RecO is a bacterial DNA repair protein, and the version targeted here came from Gemella. The site was a mostly helical surface of nonpolar patches and lysines, bordered by a strand and loops.

Target sequence: MMFLNNRNFIKGIIIKKIRYKDYHEILHILTEQGNIESFFYENVYKSKKKLKVSSPYEVSINYFPTNGMNKITNLEIENPYSNIVYDVLKNSYISNLLEFVYYIAFNAPVSYKLLKRSLELVEEGTSEKLVCSYFLLYILKNQGFLFKYQKTDYDYVGYSFLKNSFVDKFNIDESVYGINNNLVKLIYYLSIHNIEFLQNLDISDSDLVKLFSFFNILLKEYVGIVAKSYKKILELEELLGSNKKEDFNE

Starting minibinder, 67 residues: MFSREEIKAAQKILFELRDLIEQLFGGEVDEETRREIREEFDEEIAGYSPSQRRLVTRIFDIFMKYL

Here is the predicted structure of the unmutated complex.
């Protein structure tokens, strides 16, 4: 038993699962090396003894190699991230970053260590909106995106997609996405600091939703990917968001 | 408009339906599975009051919209 575990073994995070035929699943897993590997999980819906799994579970897998898709022979759940999975907003924001990981990691490594730490921080209570935004910034940088800053003595008021730059009030054009100066400063802060510094930040939910939205728009424009979870999250924020409750006091 | 307490109650109900809801997370579902999830959801919530069902159903509808 232990001998087989050592030979055909991986540890990873479930990025996506696909129901395959009536009883099976395909699991797409980000490995410790930062690549996606795909595994066949046989009879998961047919047997009451099979462990049901979901993204973003951290798992350990033994597998039987094939010329096609490797077949899971044993699966252990290392971390189910239950505080994420069963919280509507936390799960939805994590699903957004996982959607981008899925599209990118087939062709270029994505940091397993950063993803794992991101999940741990959200599980432990750090804002999912902040952590997701930090991870999306990492993806933008990983894909070669660099922010440009118009040289100015005035506050920044937005990002110009035509100029590919943050701009002041005198350089507004029809493509400008409104980003206030404090958010531009936050973007710079996130770009130069380790993920551990997120625990020190206290940012309003409305600002974090704006930042999240901006990064999803940037990823659409720069990478060409429209995440299904983006619009889902906006509808969920409208329904559940704390900003809605605060507004009726005024 | 939903209070903090109403949101907590809705999430508690969704947690009790977790086997169903886990099929929505991180995966794509075909038309047959989509129909099966909807049917099971409708059956599971039939035992809750209309006030308990209101927010849960709206959240579930959003999830189904973006599958």
């Amino acid at each position: 038993m232990m001998f087989l575990n050592n030979r055909n073994f991986i540890k990873g995070i479930i990025i996506k699962k696909i129901r395959y035929k009536d009883y099976h699943e395909i699991l797409h897993i980000l490995t410790e090396q930062g690549n996606i590997e795909s595994f066949f999980y046989e009879n998961v819906y047919k047997s009451k003894k099979k462990l049901k799994v979901s993204s973003p579970y951290e798992v350990s897998i033994n597998y039987f190699p094939t010329n096609g898709m490797n077949k899971i022979t044993n699966l252990e759940i290392e971390n189910p991230y239950s505080n994420i999975v069963y919280d509507v907003l936390k799960n939805s924001y994590i699903s957004n970053l996982l959607e981008f990981v899925y599209y990118i990691a087939f062709n270029a490594p994505v940091s397993y260590k950063l993803l794992k730490r991101s999940l741990e921080l959200v599980e432990e209570g750090t804002s999912e909106k902040l952590v997701c935004s930090y991870f999306l910034l990492y993806i933008l940088k990983n894909q070669g995106f660099l922010f440009k800053y118009q040289k100015t003595d005035y506050d920044y008021v937005g990002y110009s997609f035509l100029k590919n730059s943050f701009v002041d009030k005198f350089n507004i054009d029809e493509s400008v996405y409104g980003i206030n100066n404090n958010l531009v400063k936050l973007i710079y802060y996130l770009s130069i600091h380790n993920i551990e510094f997120l625990q020190n930040l206290d940012i309003s939910d409305s600002d974090l939703v704006k930042l999240f939205s901006f990064f999803n728009i940037l990823l659409k424009e720069y990478v060409g990917i429209v995440a299904k979870s983006y619009k889902k999250i906006l509808e969920l924020e409208e329904l559940l968001g704390s900003n809605k409750k605060e507004d009726f006091n005024e | 408009m939903f209070s903090r307490e109403e949101i907590k109650a809705a999430q508690k109900i969704l947690f009790e339906l977790r086997d169903l809801i886990e099929q929505l997370f991180g995966g794509e579902v075909d038309e047959e599975t989509r129909r099966e999830i909807r049917e099971e959801f409708d059956e599971e919530i039939a035992g809750y009051s209309p006030s308990q069902r209101r927010l849960v159903t709206r959240i579930f509808d959003i999830f189904m919209k973006y599958l």

All structures and outcomes were computed, with each change judged from a predicted interface rather than an experiment.

At the start, the binder's first helix lay against target Y86, V88, N91 and L240, while its third helix followed the target helix running from K231 to L240. Each round altered the current lead, and changes were carried forward only where stated.

Round 1 tried L55->Q + F63->S, and predicted affinity decreased. Both positions were in the third helix, where L55 had rested on target L239 and F63 on target V88, K232 and L236. Glutamine found no steady partner, serine only grazed K232, and the binder shifted. Losing nonpolar surface at both positions probably loosened the fit.

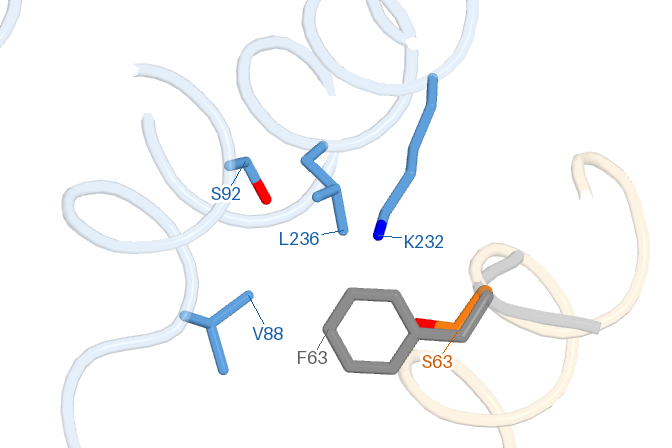
F63->S near target V88, S92, K232 and L236, with the old side chain gray, the new one orange and the target's residues blue. Dashes in these pictures mark polar contacts in a single prediction; the text counts only contacts that most of the models share.

In round 2, F15->Y + R58->E was predicted to be neutral. Tyrosine leaned on target Y86 as phenylalanine had, and glutamate took over arginine's contact with target L239. That the charge could be reversed suggested position 58 mainly used the carbon stem of its side chain.

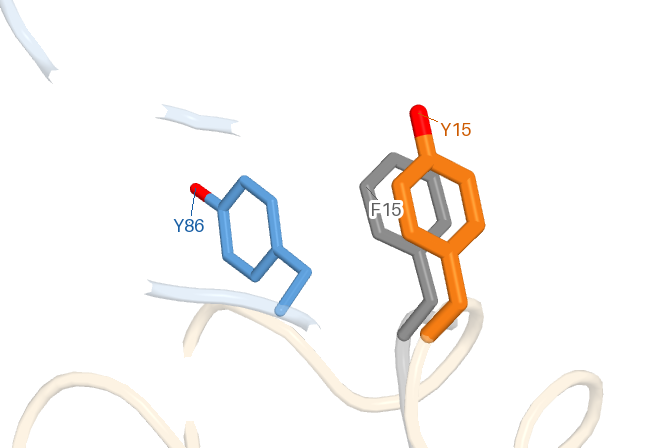
F15->Y beside target Y86.

Round 3 brought I62->G + Y66->D, which came out far behind in the prediction, with no reliable placement of the binder. In the third helix, I62 had nestled against target K232, E235 and L236, while Y66 had covered K231, K232 and E235 and hydrogen-bonded to the last. Glycine has no side chain and weakens helices, and aspartate could be repelled by E235, so either might have been responsible.

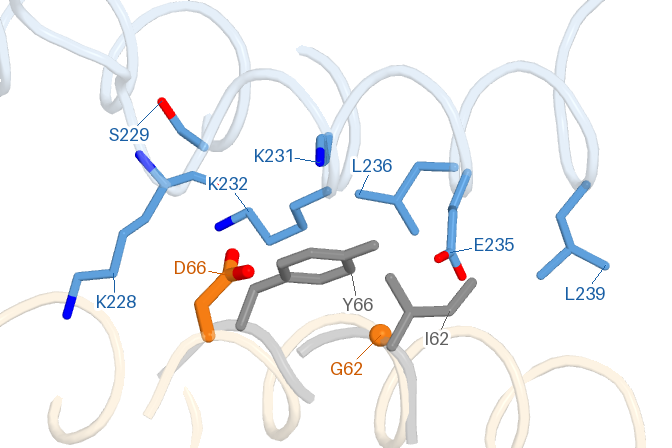
Y66->D + I62->G overlaid on the earlier pose, near target K231, K232, E235 and L236.

F2->H + Y66->F, in round 4, was predicted to be harmless. Near the binder's N-terminus, histidine kept the contact with target L239. F66 still covered target K231, K232 and E235 but could not hydrogen-bond, implying that tyrosine's hydroxyl was dispensable.

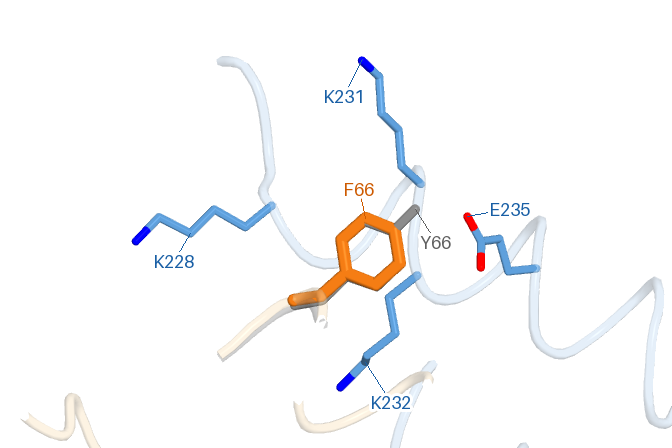
Y66->F among target K228, K231, K232 and E235.

With F15->R + G26->T in round 5, predicted affinity stayed about level. Arginine lay against target Y86 in place of the ring. In the loop after the first helix, G26 had made a backbone hydrogen bond to target K17, and threonine packed against that residue instead, perhaps an even trade.

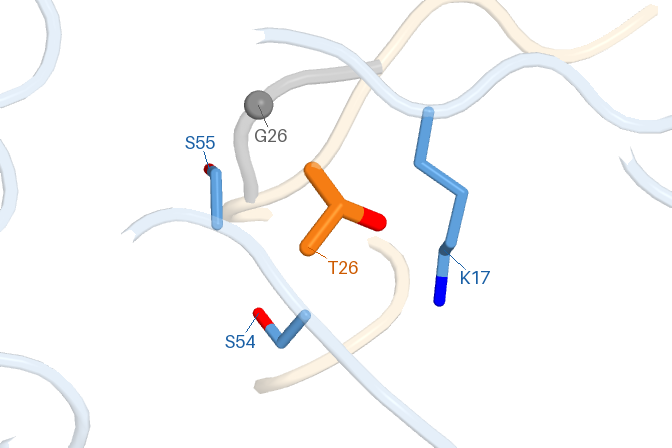
G26->T near target K17, S54 and S55.

The round 6 variant, I7->M + L67->F, was predicted to bind worse. I7 in the first helix had pressed on target L240, whereas methionine only brushed target N243. The terminal residue 67 hardly reached target K228 in either form. The binder moved, and its F25 and F63 lost contact with target N91 and V88, respectively. Giving up the leucine contact was a plausible cause.

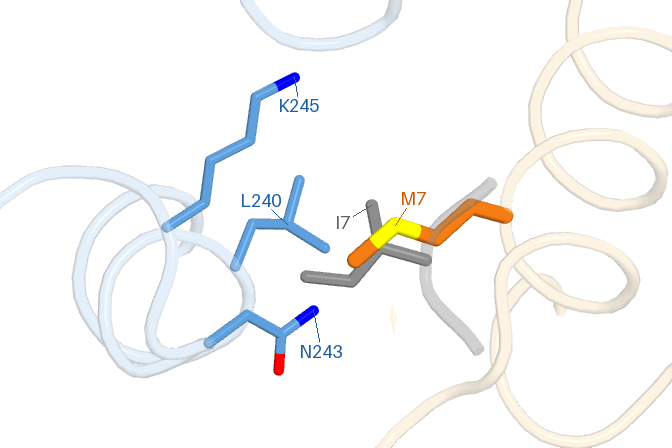
I7->M near target L240, N243 and K245.

Round 7 paired E36->D + L55->Y and was predicted to be deleterious. Position 36, in the second helix, had no lasting target contact before or after. At 55, leucine's contact with target L239 gave way to a tyrosine contact with L240, which binder I7 no longer reached. The larger ring may have crowded this patch.

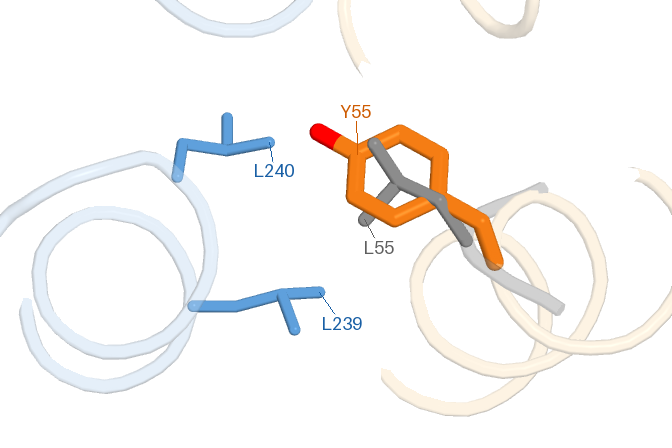
L55->Y beside target L239 and L240.

For Y66->W + L67->F in round 8, the prediction was neutral. Tryptophan left target K231, K232 and E235 for K228, and F67 made no steady contact. A large ring may have been able to use either stretch of lysines. Since L67->F was tolerated here, suspicion for round 6 leaned toward I7->M.

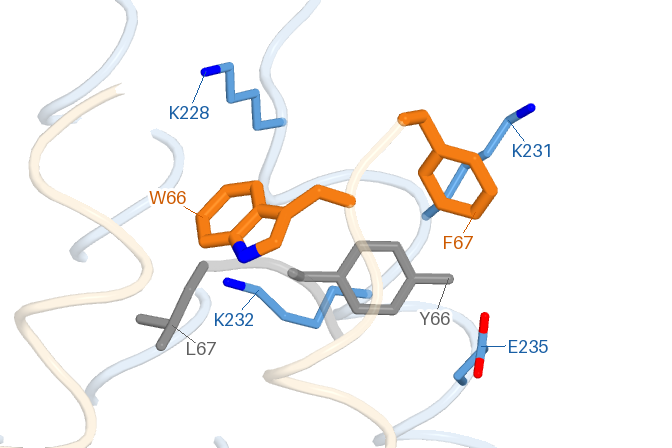
Y66->W + L67->F near target K228, K231, K232 and E235.

E22->N + E36->D came out neither ahead nor behind in the prediction for round 9. E22 in the first helix had hydrogen-bonded to target Y57 and Y86, and asparagine bonded to target S54 instead, so this polar edge seemed adaptable. D36 again stayed clear of the target, making L55->Y the likelier culprit in round 7. Binder I7 lost target L240 here too, so that loss alone was evidently not decisive.

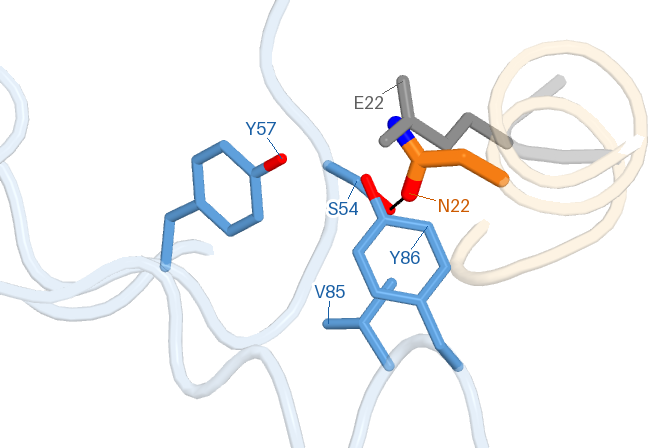
E22->N near target S54, Y57, V85 and Y86.

Round 10 introduced E28->M + I62->K, predicted to be very harmful, and no trustworthy pose emerged. E28, in the binder's loop, had only skimmed target R19 and K228. I62 had been much more engaged, and lysine would have put a positive charge beside target L236 and K232, an unfavorable setting despite nearby E235.

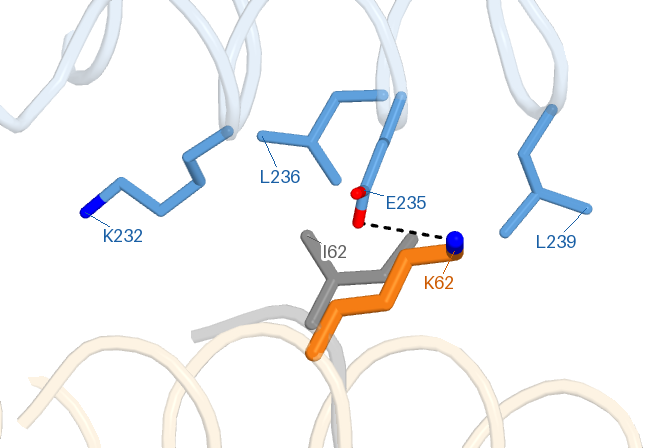
I62->K with target K232, E235, L236 and L239.

In round 11, Q11->M + G26->T raised predicted affinity greatly and became the current lead. Q11 in the first helix had hydrogen-bonded to the backbone of target V88, whereas methionine packed against both V88 and L240. T26 again replaced glycine's backbone bond with packing on target K17. Binder L14, F25 and E28 gained contacts with target V88, S92 and I18, respectively, while binder I59 lost V88 and L240. Because G26->T had appeared in a neutral pair, methionine's fit to the nonpolar patch was the more tempting explanation, but the two changes may have cooperated.

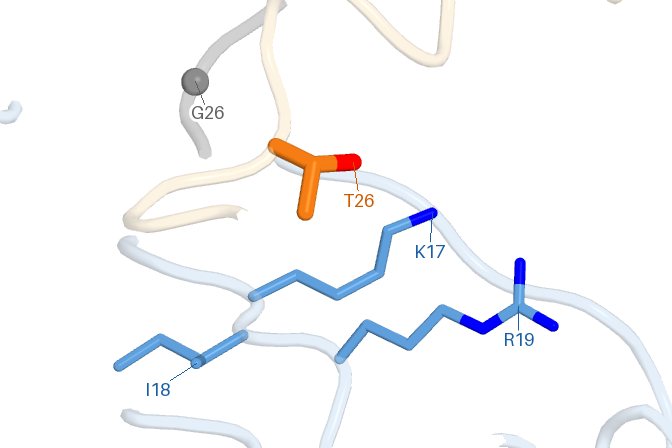
G26->T near target K17, I18 and R19, with the old binder overlaid on the new pose.

Round 12 made M1->H + R4->T, and predicted affinity fell sharply. Neither of these N-terminal positions held the target before or after. Binder E28 lost target I18 and binder I59 lost target L236, but the contacts did not explain so large a drop.

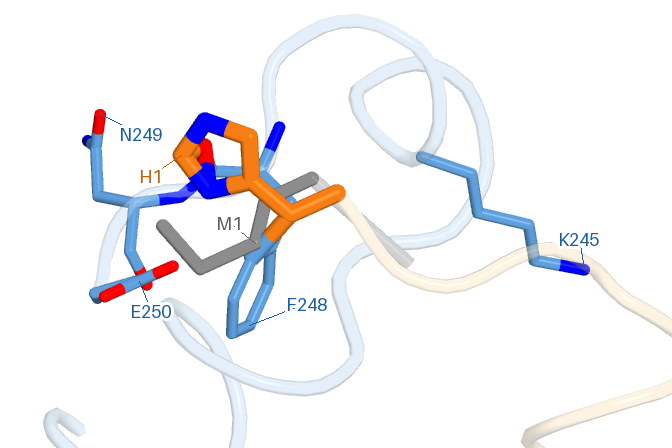
M1->H near target K245, F248, N249 and E250.

E28->I + I62->Q, in round 13, was predicted to be strongly deleterious, leaving the binder's position uncertain. In the current lead, E28 had formed a salt bridge with target K16 and touched I18, while I62 had contacted target K232, E235, L236 and L239. Isoleucine could not keep the salt bridge, and glutamine was a polar match for two leucines. Every replacement of I62 had now left no dependable pose, though always alongside another change.

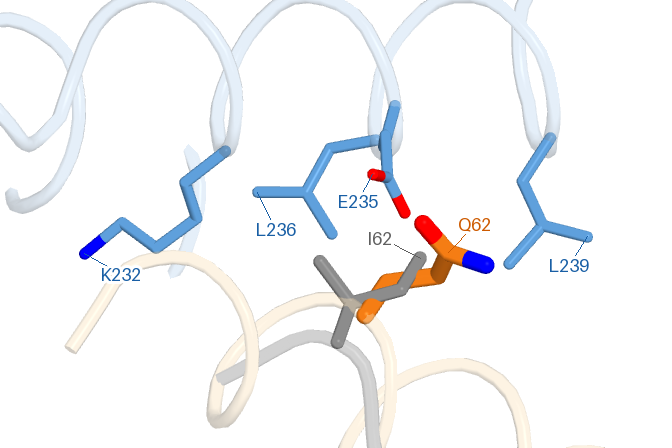
I62->Q overlaid on the earlier pose, among target K232, E235, L236 and L239.

Round 14 tested R18->S + F63->Y, which was predicted to bind far worse. Serine in the first helix dropped arginine's contact with target Y86. Tyrosine retained phenylalanine's contacts with target V88, K232 and L236 and added a hydrogen bond to target S92. Yet the binder shifted, with M11 leaving target L240 and L14 leaving target V88. Accommodating the hydroxyl may have been costly, as may the loss of arginine's reach.

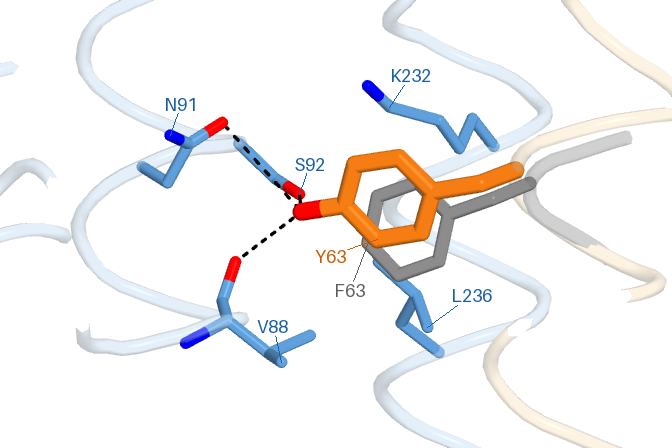
F63->Y among target V88, N91, S92, K232 and L236.

R4->A + Y66->H landed far behind in the prediction in round 15. Y66 had spanned target K228, K231, K232 and E235, but the smaller, more polar histidine kept no steady contact. The pose changed, taking binder I7 and M11 off target L240. Position 4 touched the target in neither form, although this second large drop on replacing R4 left open an indirect role.

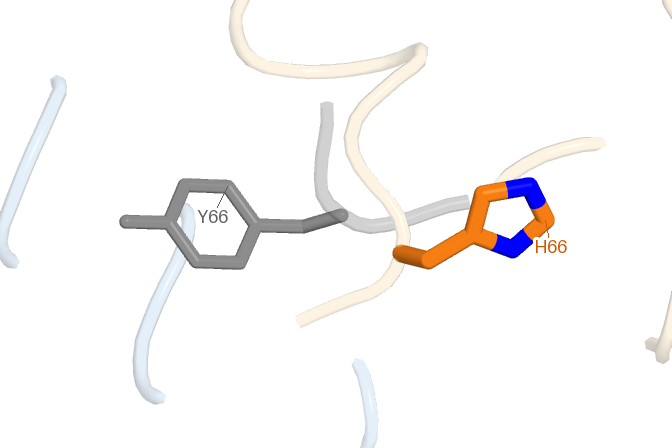
Y66->H with the old binder overlaid on the new pose and no target residue close enough to draw.

Round 16 combined D30->S + F63->L, which was predicted to be beneficial and became the current lead. Loop position 30 had no steady target contact either way. Leucine kept phenylalanine's contacts with target V88 and K232 but not L236. Taken with the serine and tyrosine variants, this suggested that position 63 suited a medium-sized nonpolar side chain. However, several other contacts were lost and the gain had no clear structural source, so D30->S could have contributed.

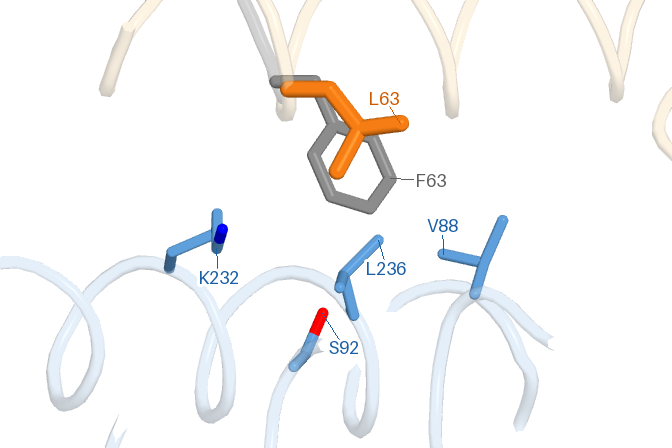
F63->L near target V88, S92, K232 and L236.

In round 17, F15->R + I37->L left predicted affinity essentially unchanged. Arginine only grazed target Y86, where phenylalanine had packed, and position 37 in the second helix stayed off the target. Position 15 again seemed tolerant.

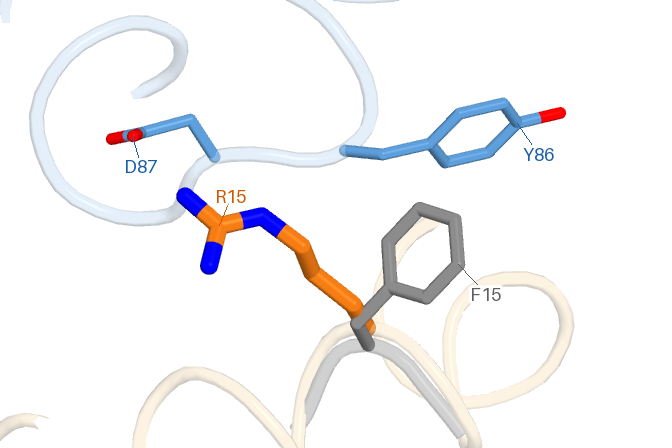
F15->R near target Y86 and D87.

The best design overall came from round 16 and carried Q11->M + G26->T + D30->S + F63->L. It was predicted to bind far better than the start, with a confidently modelled interface in which binder T26 lay against target K17, I18 and R19.

Final sequence: MFSREEIKAAMKILFELRDLIEQLFTGEVSEETRREIREEFDEEIAGYSPSQRRLVTRIFDILMKYL

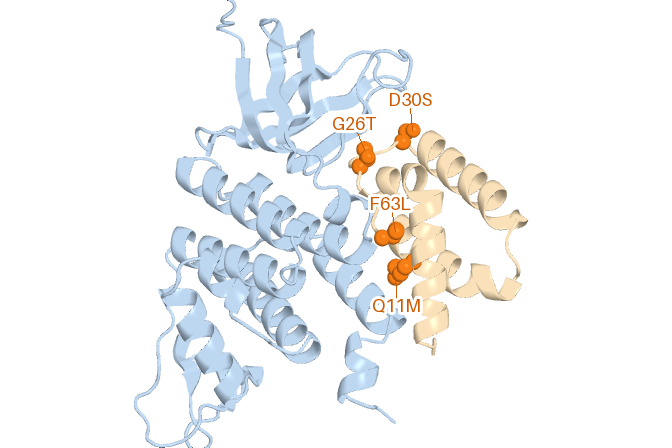
The final complex, with the target pale blue, the binder pale orange and side chains that differ from the start as orange spheres.

For this target, the predictions favored nonpolar cover over V88, L236, L239 and L240, supplied by binder I7, M11, L55, I59, I62 and L63. They also favored a large aromatic at binder position 66, beside the target's lysines, with tyrosine, phenylalanine and tryptophan all tolerated. At the edges, the best design set T26 against the target strand and kept R18 on target Y86, while binder positions 2, 15, 22 and 58 accepted other chemistry.

The predictions argued against glycine or polar residues at binder position 62, serine or tyrosine at 63, glutamine or tyrosine at 55, and aspartate or histidine at 66. They also advised caution in replacing binder R4, I7, R18 or E28. Because every change came in a pair, each of these single-position preferences remained an inference.